Client: My starting design is a nanobody against a bacterial EAL domain-containing protein. How does it sit on the target?

Target: MQIKVEVSDELAMRLSSLQEQLPQILELGLREWSADVQSGFSGLADVLEFLANLPTPEEILALKPSEALQQHINNLLEKNRTVGLTPEEERSWQQYEYVEHLVRVAKAKALLKLKEAKE

Starting nanobody: EVQLVESGGRLVRTGGSLRLSCAASGDIRSIIVMGWFRQAPGKEREVVAEIFNVGGATWHADFVKGRFTISRDNAKNTVYLQMNSLKPEDTAVYYCAAVTLTGSFELEEHWGQGTQVTVSS

Backbone model:
């Protein structure tokens, strides 16, 4: 499926050498745009980019899900308690569990770094 | 909710050894750090040692390095503090503590009731 968009001449030149990577770039861009529109992280790509920017331990400890993601997770918990999850909802839950594990590890390492800095 | 129960505090002589235990129960999967703190009369509570849920990484305060060792038995959900070469200045109430991560990714602290360690001359 093809999509047409108008872009500046400068952006078009920058993208001309990246055409094979464009689908991946667009997917990453959509994830970044979602994070900017909603305070907090929305998924794995957001967390990976955040960590790649080498945040301080304090910034890692402040990391939290967006309101939209938190509402979605709360809805899944309630639905699982009552009628159960669809296969699509189960995949969404599994993706969230992976992100939750990554953030838990990151926060544990941040706490360790703060401990070492105070010594 | 996480509950922490300390045990093992008692009177020992200078140079002696003692092992403290802290059994965790409840929502233990949410725990990311466990540790030991102490508070001597008239002093502020201070951290002694911590064990992190990142490959079992540990941290010990400088005043106990070489003498105290924190460890964990995952099967029993229990954290230990092995205390060797005890000194009178180690006399304090020792508290077990845990940091948990809530479903909204906020940190919460949980504390035990404390166990008294007294080191005599």
């Amino acid at each position: 499926m093809q999509i047409k968009v108008e872009v500046s001449d400068e952006l078009a030149m920058r993208l001309s050498s990246l055409q094979e990577q464009l689908p991946q770039i667009l997917e990453l861009g959509l994830r970044e745009w979602s994070a900017d529109v909603q305070s907090g992280f929305s998924g794995l790509a957001d967390v990976l980019e955040f960590l790649a920017n080498l945040p301080t331990p304090e910034e890692i400890l402040a990391l939290k899900p967006s309101e939209a993601l938190q509402q979605h997770i709360n809805n899944l918990l309630e639905k699982n308690r009552t009628v159960g999850l669809t296969p699509e909802e189960e995949r969404s839950w599994q993706q969230y569990e992976y992100v939750e594990h990554l953030v838990r590890v990151a926060k544990a390492k941040a706490l360790l770094k703060l401990k070492e800095a105070k010594e | 909710e996480v509950q922490l129960v300390e045990s093992g505090g008692r009177l020992v002589r200078t140079g002696g050894s003692l092992r403290l235990s802290c059994a965790a129960s409840g929502d233990i999967r949410s725990i990311i750090v466990m540790g030991w703190f102490r508070q001597a009369p008239g002093k502020e509570r201070e951290v002694v040692a911590e064990i992190f849920n990142v490959g079992g990484a540990t941290w010990h305060a400088d005043f106990v390095k070489g003498r105290f060792t924190i460890s964990r038995d995952n099967a029993k959900n229990t954290v230990y503090l092995q205390m060797n070469s005890l000194k009178p200045e180690d006399t304090a109430v020792y508290y077990c503590a845990a940091v948990t991560l809530t479903g909204s990714f906020e940190l919460e602290e949980h504390w035990g009731q404390g166990t008294q360690v007294t080191v005599s001359s």

Consultant: It lies mostly along one target helix. With each chain numbered sequentially, I32 in CDR1 rests on target R104, K107, A108 and L111. CDR2 covers the target from A108 to E119, while F105 in CDR3 reaches target F41, P65, Y96, E100 and V103. Every structure and binding outcome here is a computational prediction rather than a measurement.

Client: Call the best design so far the template, and make each mutation on it. What does E50->G do in CDR2?

Consultant: E50 forms a salt bridge with target K115. With glycine, predicted affinity falls, and the binder cannot be placed reliably. Losing the charge pair is the likely cause, so E50 stays.

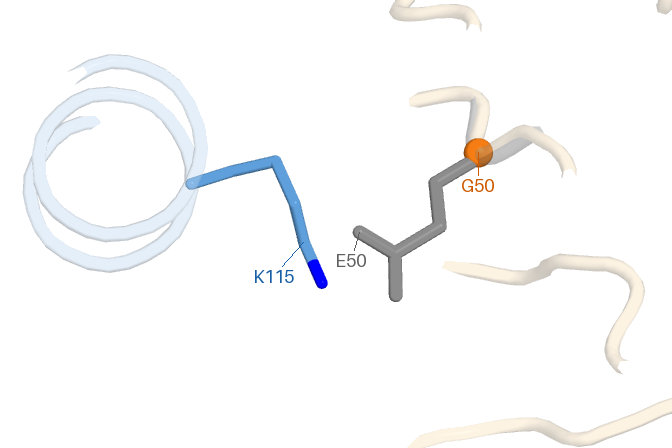
E50->G laid onto the template's pose near target K115, with the old side chain gray, the new residue orange and the target blue. Dashes in these pictures mark polar contacts in a single prediction; the description keeps to bonds found in a majority of the models.

Client: And G103->R in CDR3?

Consultant: G103 only grazes target Q70 and Y96. This design outperforms the start in silico and becomes the template. The arginine lies against target W93, forms a salt bridge with E100 and makes a backbone hydrogen bond to Y96. Its long, positively charged side chain probably suits a spot offering both an aromatic ring and an acid.

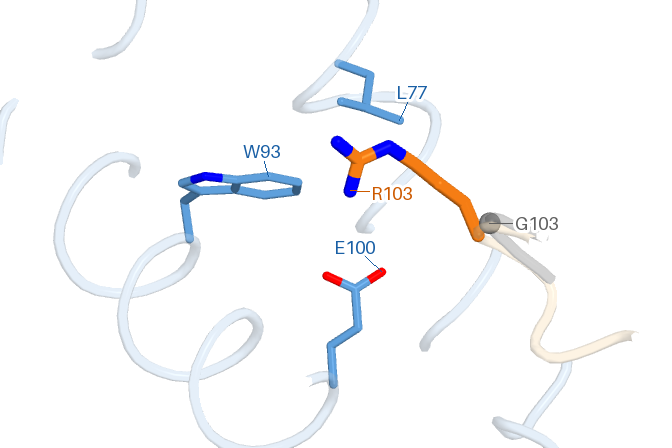
G103->R with target L77, W93 and E100.

Client: What about R29->S in CDR1?

Consultant: R29 has only marginal contact with target R104. Predicted affinity is about the same, and the template keeps arginine. S29 makes a backbone hydrogen bond to target R104, while binder V33 and W59 lose their contacts with target L111 and E119, respectively. These changes may offset each other.

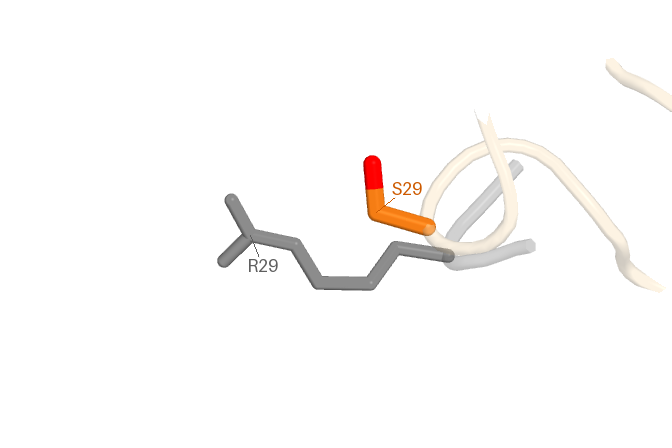
R29->S, with no target residue near enough to draw.

Client: How does F52->K in CDR2 fare?

Consultant: F52 lies against target L111, L112 and K115. Predicted affinity falls sharply, and no dependable binding arrangement emerges. A charged amine is presumably a poor substitute for a nonpolar ring over two leucines.

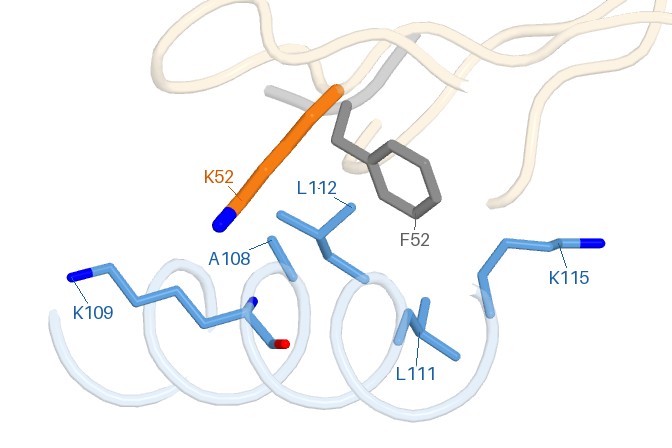
F52->K laid onto the template's pose near target L111, L112 and K115.

Client: What happens with I32->V in CDR1?

Consultant: I32 touches target R104, K107, A108 and L111. Predicted affinity rises, so V32 joins R103 in the template. Valine keeps only target R104 and A108, and binder V33 and W59 come away from target L111 and E119. The contacts do not explain the gain, though a smaller branched side chain may fit the helix more easily.

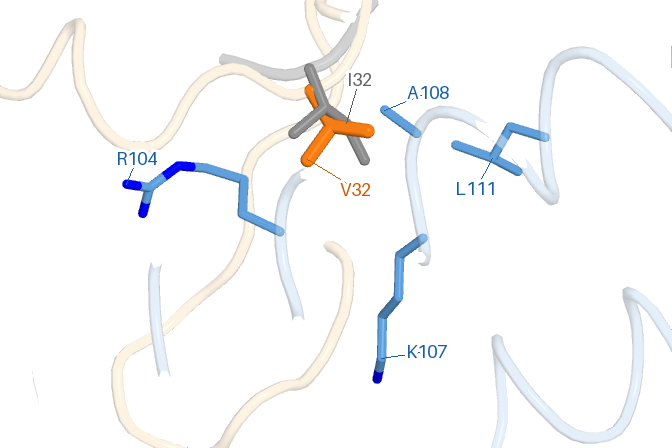
I32->V with target R104, K107, A108 and L111.

Client: And V32->E at the same position?

Consultant: V32 sits on target R104 and A108. The design underperforms the template by a wide margin in silico. Glutamate does form a salt bridge with target R104, but binder R29 loses its backbone hydrogen bond to that residue. The new pairing may not repay the cost of taking a charge out of water beside the target's A108.

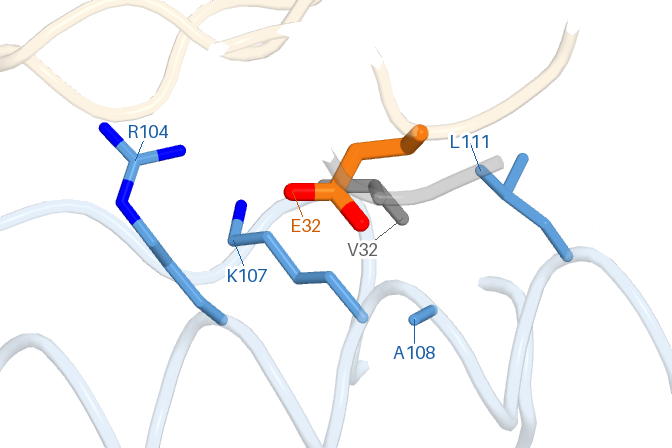
V32->E with target R104, K107, A108 and L111.

Client: What does L107->Y do in CDR3?

Consultant: Binder L107 leans on target L111. Predicted affinity is much lower with tyrosine. It hydrogen-bonds to target K107 and the backbone of L61, but the leucine contact goes, as does the backbone hydrogen bond from binder F105 to target K107. The new polar bonds seem a poor trade.

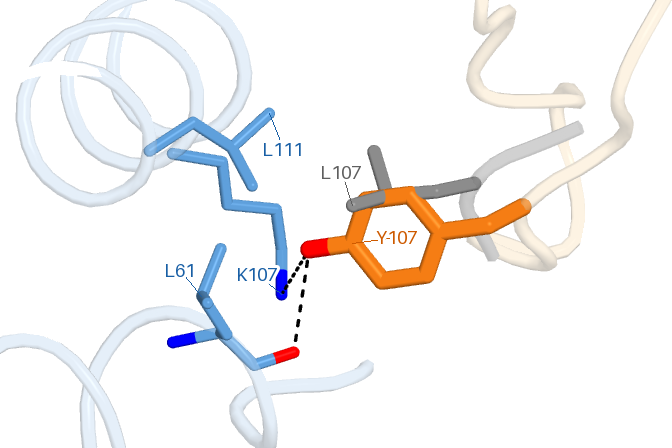
L107->Y with target L61, K107 and L111.

Client: Suppose V54->I in CDR2 comes together with L107->P?

Consultant: V54 contacts target A108 and K109, and L107 contacts target L111. The pair underperforms badly in silico, leaving the binder's placement uncertain. Proline could distort CDR3, or isoleucine could crowd the helix, but their effects cannot be separated.

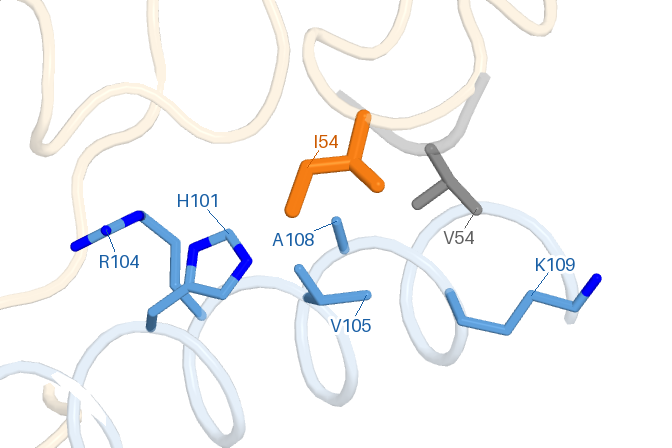
V54->I laid onto the template's pose near target V105, A108 and K109.

Client: How about F52->V?

Consultant: The ring covers target L111, L112 and K115. Predicted affinity falls steeply. Valine touches target A108 and L112 instead, binder V54 shifts to target V105, and binder A57 loses target L112. Valine is probably too small to fill the ring's place, so the loop settles differently.

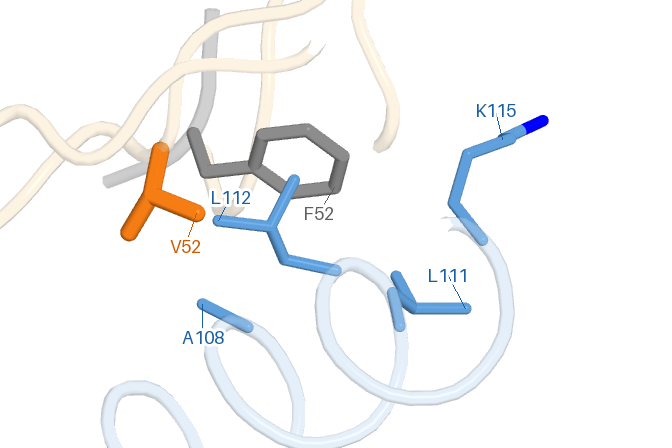
F52->V with target A108, L111, L112 and K115.

Client: And F105->E in CDR3?

Consultant: F105 nestles among target F41, P65, E100 and V103, with a backbone hydrogen bond to K107. Predicted affinity is far lower, and the model gives no trustworthy pose. This largely nonpolar pocket, with an acid already in it, is unlikely to welcome another negative charge.

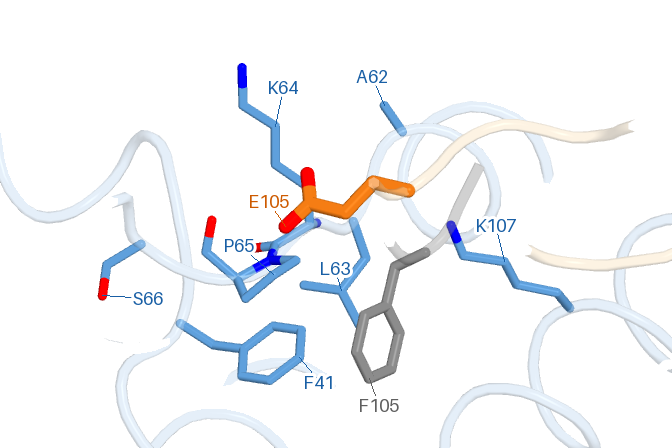
F105->E laid onto the template's pose near target F41, P65 and K107.

Client: What about F52->W?

Consultant: Again the starting point is phenylalanine on target L111, L112 and K115. Tryptophan greatly underperforms it in silico, with no reliable pose to inspect. Taken with lysine and valine, this suggests that the site needs a particular size and shape as well as nonpolar character.

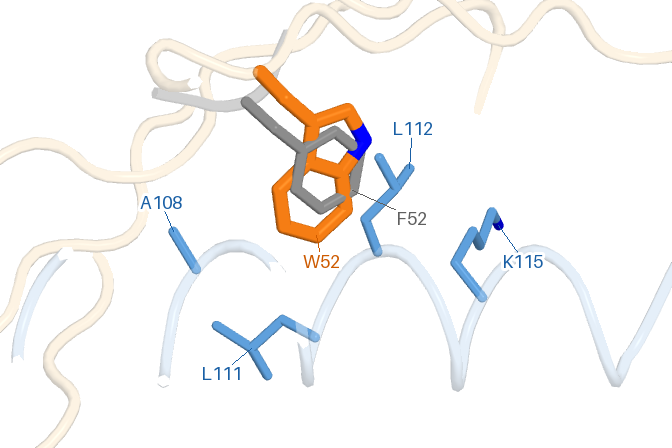
F52->W with target A108, L111, L112 and K115.

Client: What comes of V32->T?

Consultant: V32 meets target R104 and A108. Predicted affinity holds roughly steady, and valine stays. Threonine keeps both contacts, probably because its shape is so similar. Elsewhere, binder W59 gains a hydrogen bond to target E119, while binder R103 loses its salt bridge.

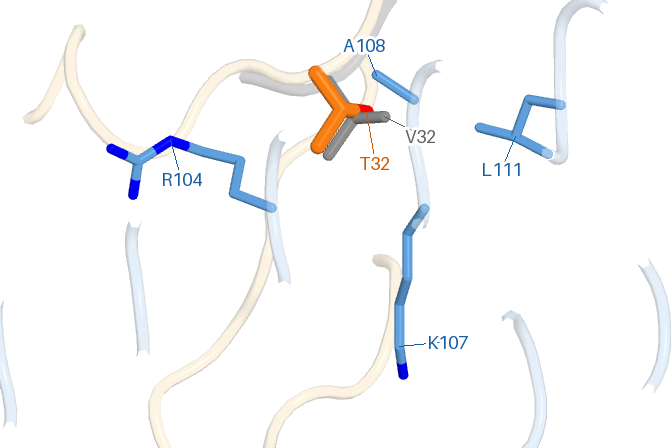
V32->T with target R104, K107, A108 and L111.

Client: And F52->I combined with R103->K?

Consultant: F52 spans target L111, L112 and K115. In this template, R103 lies on target L77 and W93, pairs with E100 and makes a backbone hydrogen bond to Q70. The design underperforms in silico. Lysine preserves those contacts except the bond to target Q70, whereas isoleucine moves to target A108 and L112, with the CDR2 shift seen for F52->V. That makes position 52 the likelier cause, though neither mutation is isolated.

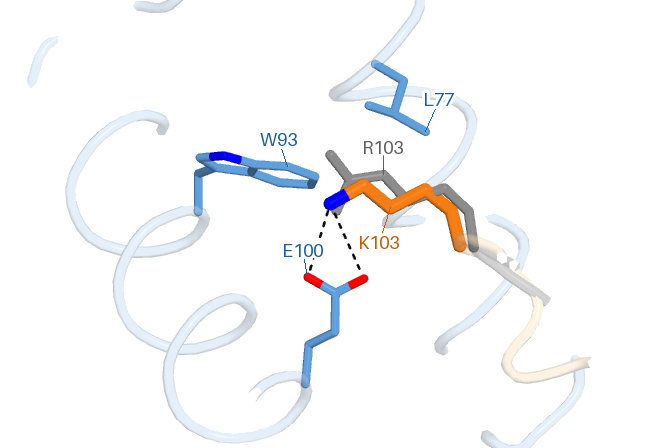
R103->K with target L77, W93 and E100.

Client: How do E50->D and, in CDR3, S104->V fare together?

Consultant: E50 pairs with target K115, and S104 just brushes target P65 and Q70. Predicted affinity falls a long way, and the complex has no convincing arrangement. Aspartate may be too short for the salt bridge, or valine may fit poorly where serine sits. Either or both could be responsible.

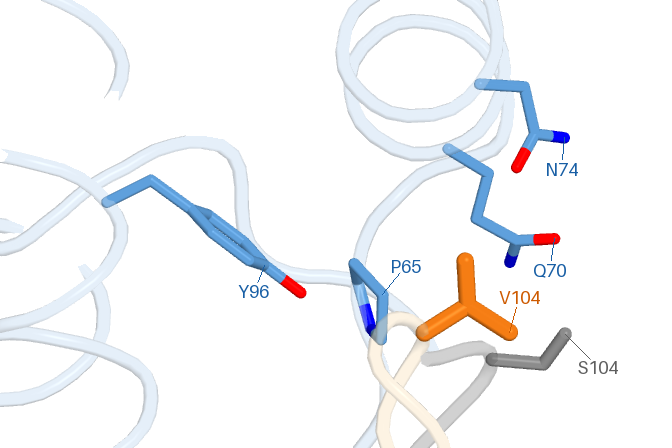
S104->V with target P65, Q70, N74 and Y96.

Client: What about R29->Y with W59->R in CDR2?

Consultant: Here R29 makes a backbone hydrogen bond to target R104, with their positive charges close, and W59 rests on target K115. Predicted affinity is lower. Yet tyrosine keeps the backbone bond, and R59 touches target L112, K115, E116 and E119, hydrogen-bonding to the K115 backbone and forming a salt bridge with E119. These contacts do not account for the decline.

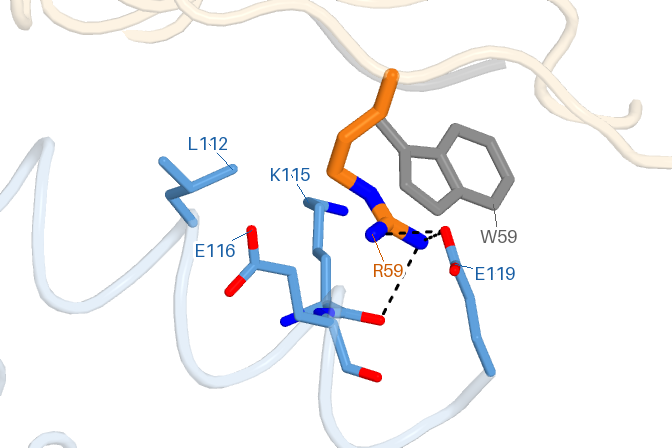
W59->R with target L112, K115, E116 and E119.

Client: And V32->W alongside V54->T?

Consultant: Both valines touch target A108, with V32 also on target R104 and V54 on target K109. In silico, this design underperforms heavily. W32 spreads over target K107, A108 and L111 and hydrogen-bonds to the R104 backbone, while T54 moves to target H101 and V105. The bulky ring may displace the neighbouring loop, but threonine could contribute too.

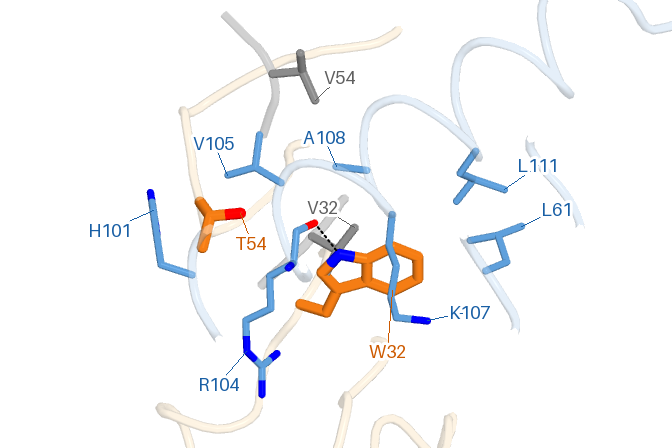
V32->W and V54->T with target H101, R104, V105, K107, A108 and L111.

Client: What does S30->R do in CDR1?

Consultant: S30 scarcely reaches target R104. Predicted affinity is essentially unchanged, so serine stays. The arginine forms a salt bridge with target E100 but also approaches the positive R104, so attraction and repulsion may cancel.

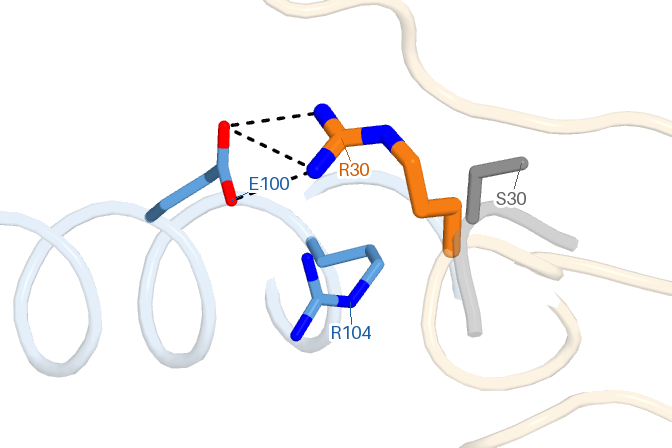
S30->R with target E100 and R104.

Client: How about A57->E in CDR2 together with F105->W?

Consultant: A57 touches target L112, and F105 sits among target F41, P65, E100 and V103. Predicted affinity rises greatly, and both mutations enter the template. E57 keeps target L112 and adds a salt bridge to K109. W105 contacts target V47, L63, K64, P65, L69, V99 and V103, hydrogen-bonds to Y96 and retains the backbone bond to K107. Binder S104 also gains a hydrogen bond to target Q70. A better-filled pocket and a new charge pair are both plausible reasons, and neither mutation can take the credit alone.

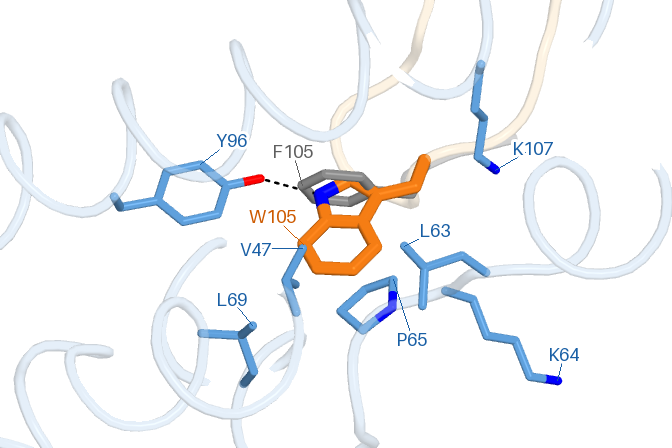
F105->W with target V47, L63, K64, P65, L69, Y96 and K107.

Client: Which design ranks highest overall?

Consultant: That one, carrying I32->V, A57->E, G103->R and F105->W. Its predicted affinity is far higher than the start's, and its interface is modelled with confidence.

Final nanobody: EVQLVESGGRLVRTGGSLRLSCAASGDIRSIVVMGWFRQAPGKEREVVAEIFNVGGETWHADFVKGRFTISRDNAKNTVYLQMNSLKPEDTAVYYCAAVTLTRSWELEEHWGQGTQVTVSS

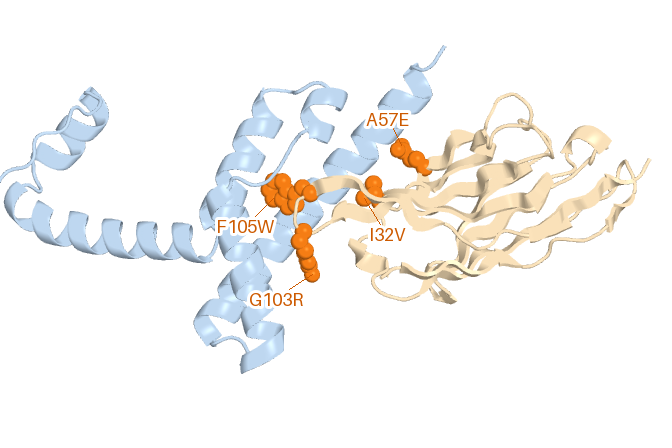
The final complex, with the target pale blue, the binder pale orange and the side chains that differ from the start as orange spheres.

Client: So what does this target want from a binder?

Consultant: The predictions favor well-fitted nonpolar side chains along the target helix from V103 to L112. On the binder, that means phenylalanine at 52, leucine at 107, and a small branched residue at 32, either valine or threonine. Position 105 suits a large aromatic in the pocket by target P65, with tryptophan ranking best when accompanied by E57. Around this core, the favored design matches charges: binder E50 with target K115, binder E57 with target K109, and binder R103 with target E100, where the arginine also lies against target L77 and W93.

The predictions argue against lysine, valine or tryptophan at binder position 52, glutamate at 32 or 105, tyrosine at 107, and removing the acid at 50. An added salt bridge or hydrogen bond does not by itself raise predicted affinity, and it appears most useful when the nonpolar fit is preserved.